The site on this target, a TF-B3 domain-containing protein from Gossypium, posed a problem of mixed chemistry. Several arginines lay among glutamates, a tyrosine and a glycine-containing loop, so a binder had to make up for the water it displaced from charged and polar groups. Nothing described here was made or assayed; both structures and outcomes were computed.

Target sequence: MVELSVDEANQRQLKVTLTEITRNEVPAELTVRDNGPVPLTFRRTRTGNQMTLSGEGWYRLRSSRRIAVGDRITIEGIGNNEYKIVEVIRHDTNREQAR

Starting minibinder, 94 residues: SNLVSRKEVDTFLAKLKAAKPAEQIELIYDMLDAMTENGVSEELAEKVFYASLELAKVTKDPKLRKTLIDFMYDLLFYMDNPAAEAALEKVNAQ

Structure prediction before any mutation:
Amino acid sequence: MVELSVDEANQRQLKVTLTEITRNEVPAELTVRDNGPVPLTFRRTRTGNQMTLSGEGWYRLRSSRRIAVGDRITIEGIGNNEYKIVEVIRHDTNREQAR
Amino acid sequence: SNLVSRKEVDTFLAKLKAAKPAEQIELIYDMLDAMTENGVSEELAEKVFYASLELAKVTKDPKLRKTLIDFMYDLLFYMDNPAAEAALEKVNAQ
Repeated sequence: MVELSVDEANQRQLKVTLTEITRNEVPAELTVRDNGPVPLTFRRTRTGNQMTLSGEGWYRLRSSRRIAVGDRITIEGIGNNEYKIVEVIRHDTNREQAR
Repeated sequence: SNLVSRKEVDTFLAKLKAAKPAEQIELIYDMLDAMTENGVSEELAEKVFYASLELAKVTKDPKLRKTLIDFMYDLLFYMDNPAAEAALEKVNAQ
């Protein structure tokens, strides 16, 4: 399992922290299935050790407002270098819609 | 803290026009990284968006086409432009 943070500075893209990165090489690009019509693509930035979430899949997921800055996302591998979202933890400021 | 400049955008677009698909893909990711780190003005995001749109319409390289479409979805976050969004959806639909 990998936990990812939606950083304040990346309203347009997720800034993610991969807790398992220190044990294994992380590919330059990951595919995440989120039950939406378009998979999410995480890509390692060229200037840092962070992965960003971008592209059509992120655009559609974020446009639905199901994920906001400050949230955390847990992903789990499903084989073939693909992952699924298994949990979204809402930041305190985003919990007003919890019910 | 310095926005991606007009000079950086114009250099990027000139290189993009001259490059082959593999280099075009690399140039796009470099520009996306710069915009992610530093931000970009709406005007310059729109300029890059429409140049990318024209390239996506004509390229025969499927990986470049996908990279361009993804890039344009990212650029939409920098602009409030329903016409640009509609144009992208049309190209993406096929």

Each variant was built on the best design so far, called the reference, and compared with it.

Variant 1 changed threonine 36 to serine in binder helix 2. The threonine had rested against target Gln13 and hydrogen-bonded to it. My read on the prediction was a probable gain in affinity. Ser36 only grazed target Arg12 and Gln13, so the contacts did not explain the gain. This variant became the reference.

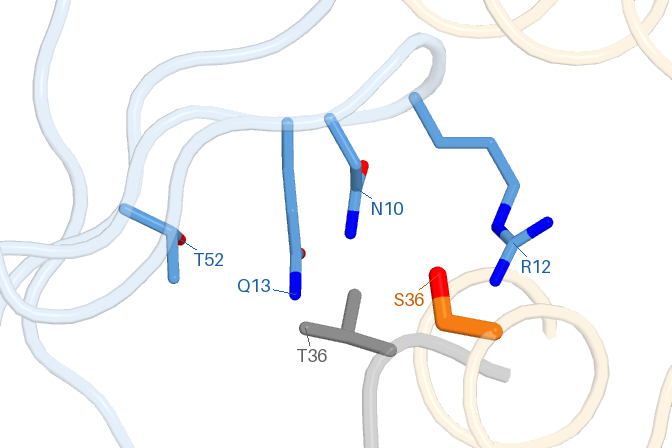
Threonine 36 to serine, with the old side chain in gray, the new one in orange and target residues, including Arg12 and Gln13, in blue. Dashes in these pictures mark polar contacts in a single prediction; the text goes by what most predictions agree on, which may be fewer bonds.

Variant 2 changed tyrosine 73 to leucine in helix 4. The tyrosine had lain across target Gly55, Glu56 and Tyr59 and hydrogen-bonded to Arg60. The bottom line was much poorer predicted binding. The binder could not be placed reliably, perhaps because leucine offered neither the broad ring nor the hydroxyl.

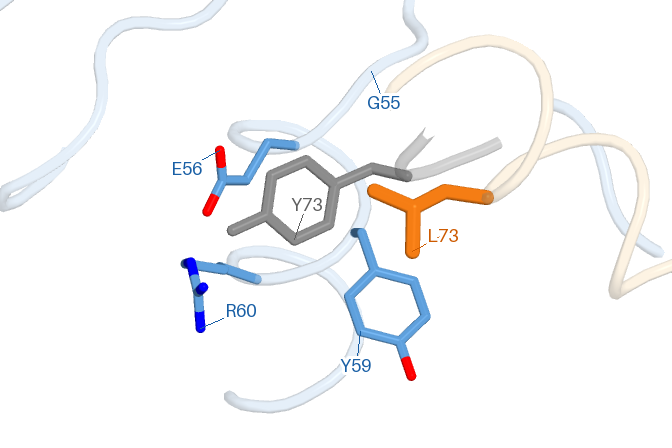
Tyrosine 73 to leucine, beside target Gly55, Glu56, Tyr59 and Arg60.

Variant 3 combined tyrosine 29 to alanine (helix 2), aspartate 70 to asparagine (helix 4) and glutamate 85 to arginine (helix 5). On the target, the tyrosine had touched Arg43, the aspartate had met Gly55 and the Glu56 backbone, and the glutamate had hydrogen-bonded to Tyr59. The change was predicted to hurt binding badly. No dependable arrangement emerged, and no single replacement could be blamed.

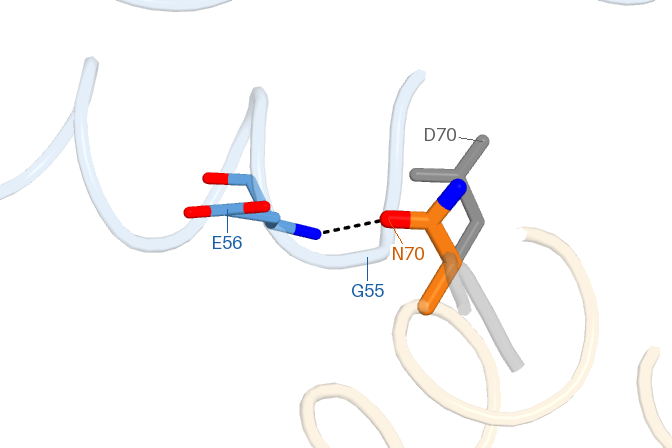
Aspartate 70 to asparagine, beside target Gly55 and Glu56.

Variant 4 changed glutamate 89 to glutamine in helix 5, where the acid had formed a salt bridge with target Arg60. The computed effect on binding was neutral. Gln89 made no lasting contact, while binder Ser36 gained a backbone hydrogen bond to target Arg12. Either the bridge was worth little or the new bond offset its loss. The reference kept Glu89.

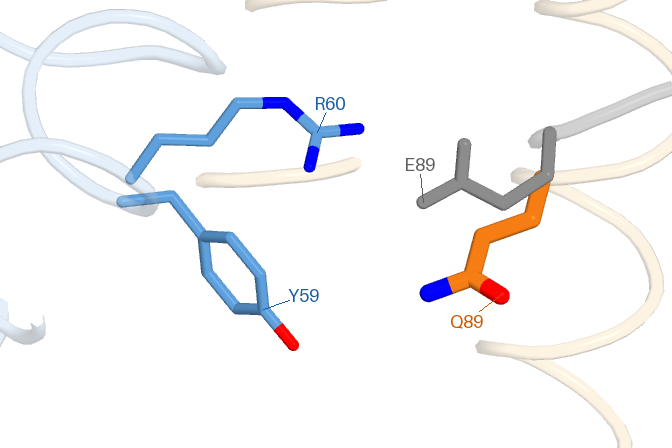
Glutamate 89 to glutamine, near target Tyr59 and Arg60.

Variant 5 combined tyrosine 29 to aspartate, tyrosine 73 to aspartate and asparagine 92 to lysine. The rings had covered target Arg43 and the patch around Tyr59, respectively, and the asparagine, in helix 5, had hydrogen-bonded to target Glu56. I read the prediction as a probable large loss in affinity. The binder's position became uncertain. Trading its Tyr73 for an acid beside target Glu56 was a plausible contributor.

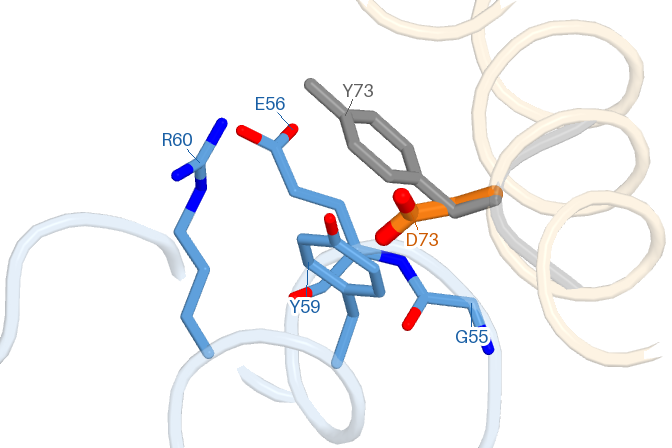
Tyrosine 73 to aspartate, overlaid on the reference pose, with target Gly55, Glu56, Tyr59 and Arg60.

Variant 6 combined tyrosine 29 to asparagine and leucine 32 to tryptophan in helix 2 with isoleucine 69 to arginine in helix 4. The tyrosine had leaned on target Arg43, the leucine had brushed Arg43 and Ser54, and the isoleucine had just reached Glu56. The net result was poorer modelled binding. Trp32 settled against target Arg43 and Ser54, and Arg69 paired with target Glu56, but Asn29 hardly reached Arg43. The added contacts may not have repaid the lost ring or the cost of fitting larger side chains.

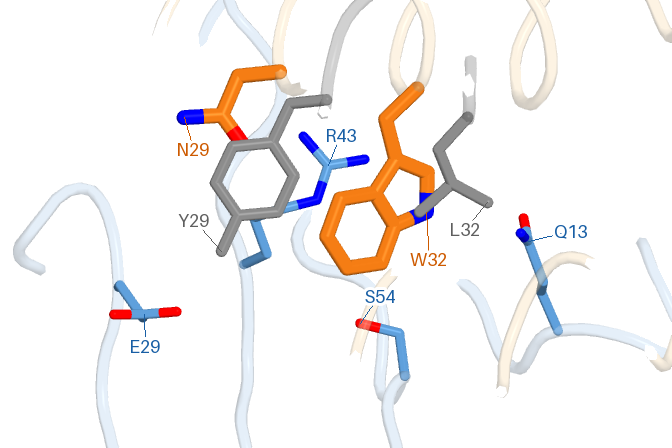
Leucine 32 to tryptophan and tyrosine 29 to asparagine, near target Arg43 and Ser54.

Variant 7 changed tyrosine 73 to lysine, replacing the side chain that spanned target Gly55, Glu56, Tyr59 and Arg60. The change hurt predicted binding severely, and no trustworthy pose remained. Lysine could in principle pair with target Glu56, but it lacked a flat face and may have been repelled by Arg60.

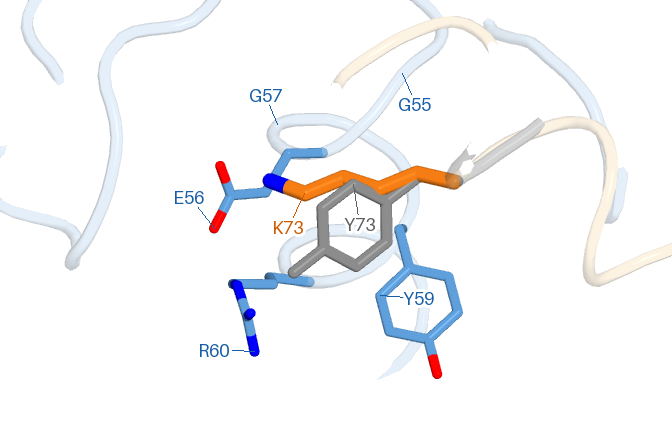
Tyrosine 73 to lysine, overlaid on the reference pose, with target Glu56, Tyr59 and Arg60.

Variant 8 combined lysine 63 to threonine and phenylalanine 77 to valine, both in helix 4, with asparagine 92 to histidine. The lysine had no regular partner, the phenylalanine had nestled among target Gln11, Arg12, Tyr59 and Arg62, and the asparagine had bonded to Glu56. The predicted effect on binding was negative. Val77 reached only target Arg12, and His92 touched target Glu56 without the hydrogen bond. These losses probably outweighed a new salt bridge from binder Glu37 to target Lys15.

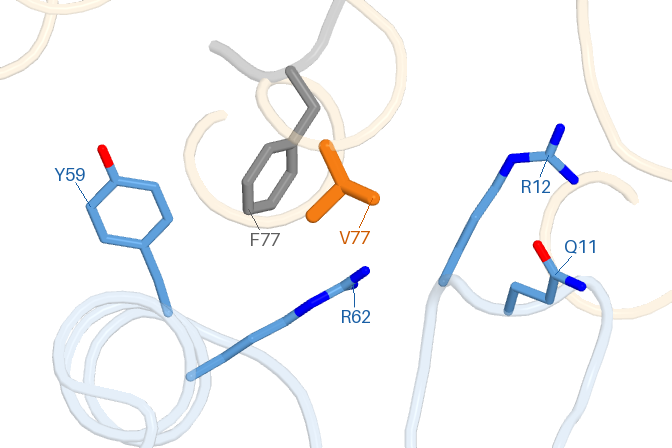
Phenylalanine 77 to valine, among target Gln11, Arg12, Tyr59 and Arg62.

Variant 9 changed aspartate 70 to tyrosine. The aspartate had sat against target Gly55 and hydrogen-bonded to the Glu56 backbone, despite that residue's like charge. My reading was a large expected drop in affinity. The binding geometry was unresolved, but a bulky ring probably could not fit so close to the target's main chain.

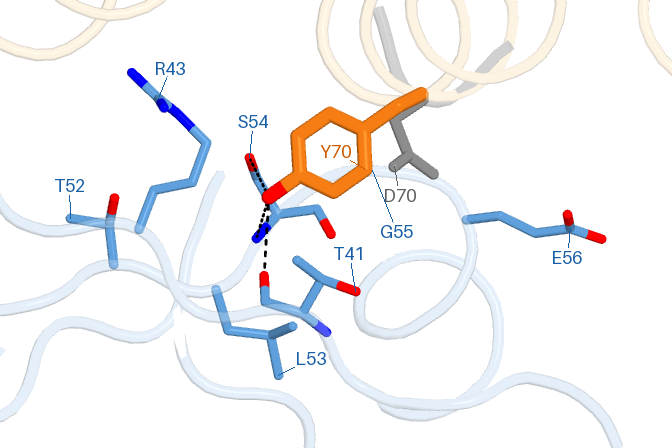
Aspartate 70 to tyrosine, near target Arg43, Ser54, Gly55 and Glu56.

Variant 10 changed aspartate 33 to tyrosine in helix 2, where the acid had formed salt bridges with target Arg43 and Arg46. On balance, predicted binding was essentially unaffected. Tyr33 lay against target Arg46, and contact between ring and arginine may have made up for the lost charge pairing. The reference kept Asp33.

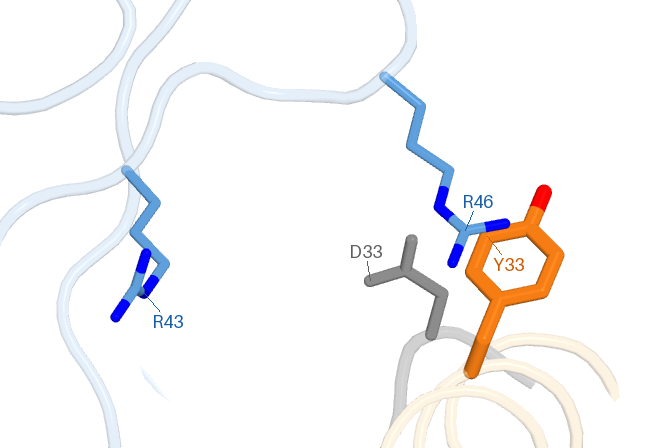
Aspartate 33 to tyrosine, beside target Arg43 and Arg46.

Variant 11 changed lysine 66 to leucine in helix 4. The lysine had only skimmed target Thr41. The replacement was computed to hurt binding. Leu66 found no stable partner, and binder Asp30 lost its salt bridge to target Arg46, suggesting an indirect effect on how the binder sat.

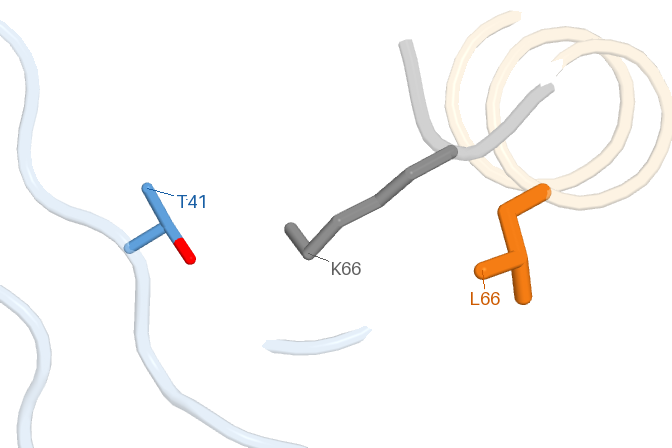
Lysine 66 to leucine, near target Thr41.

Variant 12 combined tyrosine 29 to glutamate, isoleucine 69 to histidine and tyrosine 73 to leucine. The old residues had, respectively, rested on target Arg43, brushed Glu56 and covered the Tyr59 patch. The modelled effect on binding was strongly negative, with no credible placement of the binder. Leu73 alone had done similar harm, and the accompanying replacements did not rescue it.

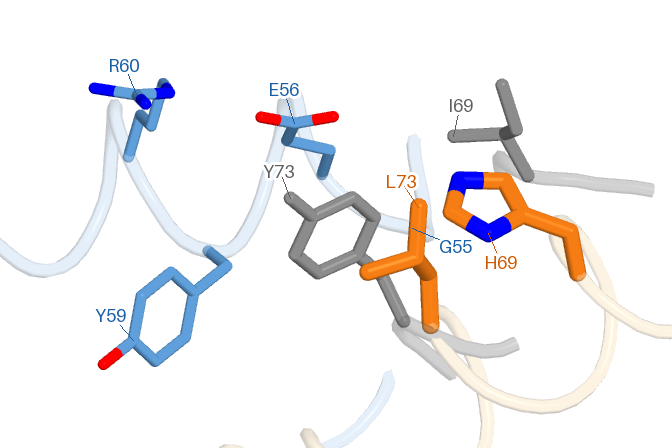
Tyrosine 73 to leucine and isoleucine 69 to histidine, with target Gly55, Glu56, Tyr59 and Arg60.

Variant 13 changed aspartate 74 to serine in helix 4. The aspartate had hydrogen-bonded to target Ser54 and the Gly55 backbone. My read on the calculation was probably no real difference in affinity. Ser74 kept the bond to target Gly55, suggesting that a small polar group sufficed. The reference kept Asp74.

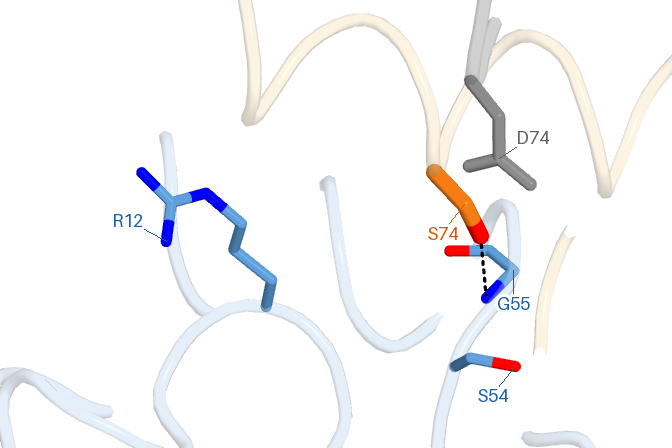
Aspartate 74 to serine, near target Arg12, Ser54 and Gly55.

Variant 14 changed leucine 76 to methionine in helix 4, where the leucine had pressed against target Tyr59. The bottom line was weaker predicted binding. Met76 touched the same ring, so the contacts gave no explanation, though a more flexible chain may have cost more to hold still.

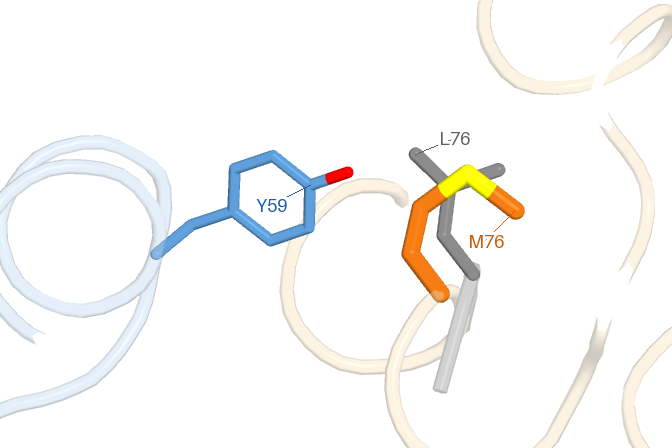
Leucine 76 to methionine, beside target Tyr59.

Variant 15 changed aspartate 70 to alanine, at the contact with target Gly55 and the Glu56 backbone. The change hurt computed binding greatly. Ala70 scarcely met target Gly55 and lacked the hydrogen bond, although binder Glu37 gained a salt bridge to target Lys15. Since both small and large replacements fared badly, that bond to the backbone probably mattered, beyond any question of size.

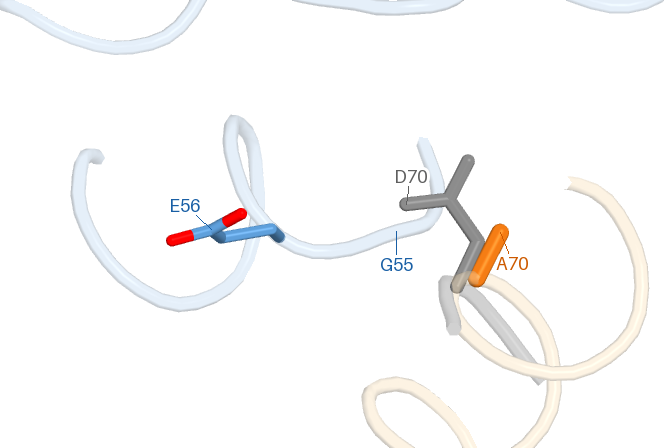
Aspartate 70 to alanine, beside target Gly55 and Glu56.

Variant 16 combined lysine 63 to aspartate, lysine 66 to arginine and asparagine 92 to glutamine. Lys63 had no persistent contact, Lys66 had grazed target Thr41, and Asn92 had bonded to target Glu56. The effect on predicted binding was sharply negative. Gln92 kept the bond, neither Asp63 nor Arg66 engaged the target, and binder Asp30 again lost its bridge to target Arg46. These modest shifts did not explain so large a loss.

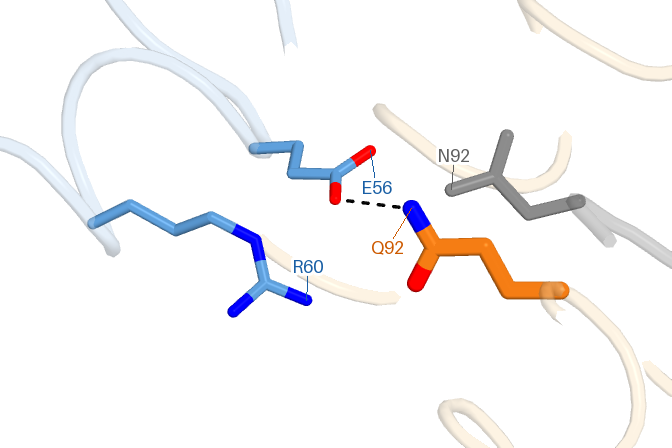
Asparagine 92 to glutamine, near target Glu56 and Arg60.

Variant 17 combined leucine 76 to arginine, tyrosine 78 to phenylalanine (also helix 4) and asparagine 92 to tyrosine. Their target partners had been Tyr59, Arg12 and Glu56, respectively. I read this as a probable steep fall in modelled affinity. The complex was too uncertain to assign contacts. A charge at a hydrophobic contact may have contributed, but the replacements were not separated.

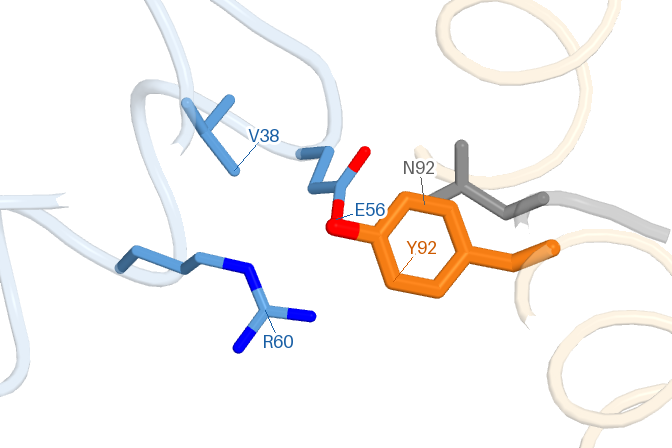
Asparagine 92 to tyrosine, near target Val38, Glu56 and Arg60.

Variant 18 changed alanine 34 to aspartate in helix 2, where the alanine had made no sustained contact. The upshot was improved predicted binding. Asp34 formed a salt bridge with target Arg46, while binder Asp30 traded its own bridge for a backbone hydrogen bond and Asp33 settled against that arginine. Binder Ser36 also bonded to target Arg12. An acid at an idle position apparently helped enclose the target's Arg46. This variant, carrying Ser36 and Asp34, became the reference.

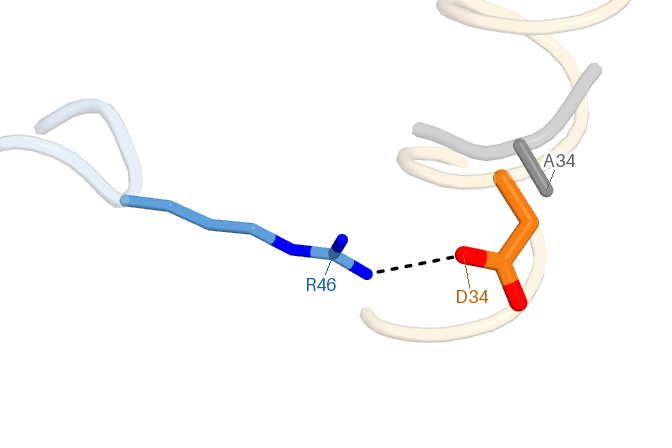
Alanine 34 to aspartate, beside target Arg46.

Variant 19 combined leucine 32 to aspartate, serine 36 to alanine and glutamate 37 to glutamine, all in helix 2. The leucine had lightly touched target Arg12 and Ser54, the serine had bonded to Arg12, and the glutamate had skirted Arg46. The change was predicted to help binding. Asp32 made a salt bridge and a backbone hydrogen bond to target Arg12, which also gained packing from binder Asp74 and a hydrogen bond from binder Tyr78. Ala36 lost the serine's bond, Gln37 had no steady partner, and binder Asp33 no longer packed against target Arg46. Better pairing around Arg12 was the likely reason, although no replacement was isolated. All three were carried forward.

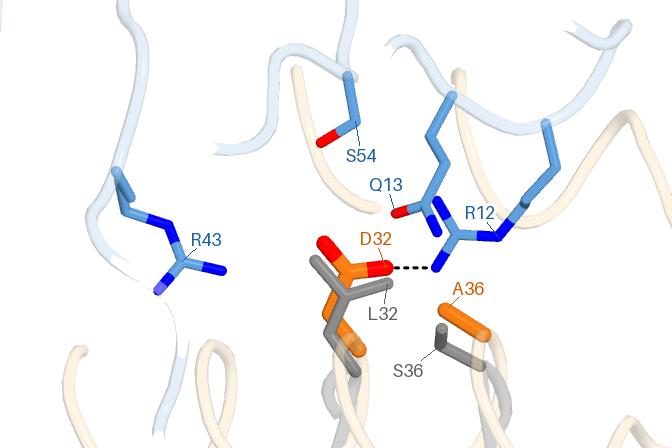
Leucine 32 to aspartate and serine 36 to alanine, near target Arg12, Gln13, Arg43 and Ser54.

Variant 19 ranked best overall, differing from the start by Asp32, Asp34, Ala36 and Gln37. Its predicted binding was far better than that of the start, and its interface was modelled with confidence.

Final sequence: SNLVSRKEVDTFLAKLKAAKPAEQIELIYDMDDDMAQNGVSEELAEKVFYASLELAKVTKDPKLRKTLIDFMYDLLFYMDNPAAEAALEKVNAQ

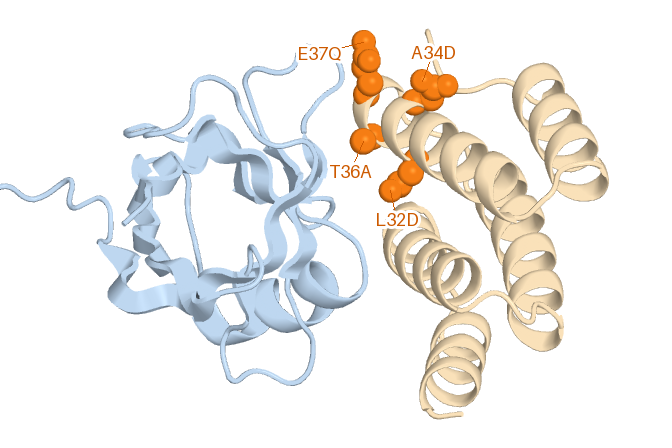
The final complex, with the target in pale blue, the binder in pale orange and the side chains that differ from the start as orange spheres.

The predictions favored an acidic helix 2 facing the target's arginines: binder Asp32 toward Arg12, Asp30 and Asp34 toward Arg46, and Asp33 between Arg43 and Arg46, although tyrosine also served at position 33. Binder Tyr29 lay against target Arg43 and seemed worth keeping, but was only replaced in combinations.

On helix 4, they favored Asp70 for its short reach to the target backbone, aromatic Tyr73 across the target's Gly55 to Arg60 patch, and leucine over methionine at 76. A small hydrogen-bonding residue suited position 74, and, on weaker evidence, the rings of Phe77 and Tyr78 suited target Arg12. Helix 5 added polar contacts from Glu85, Glu89 and Asn92 to target Tyr59, Arg60 and Glu56, respectively, with glutamine tolerated at 89.

The predictions argued most clearly against replacing binder Asp70 or Tyr73. They also discouraged disturbing Lys66, a reminder that a residue with almost no target contact could still matter to computed binding.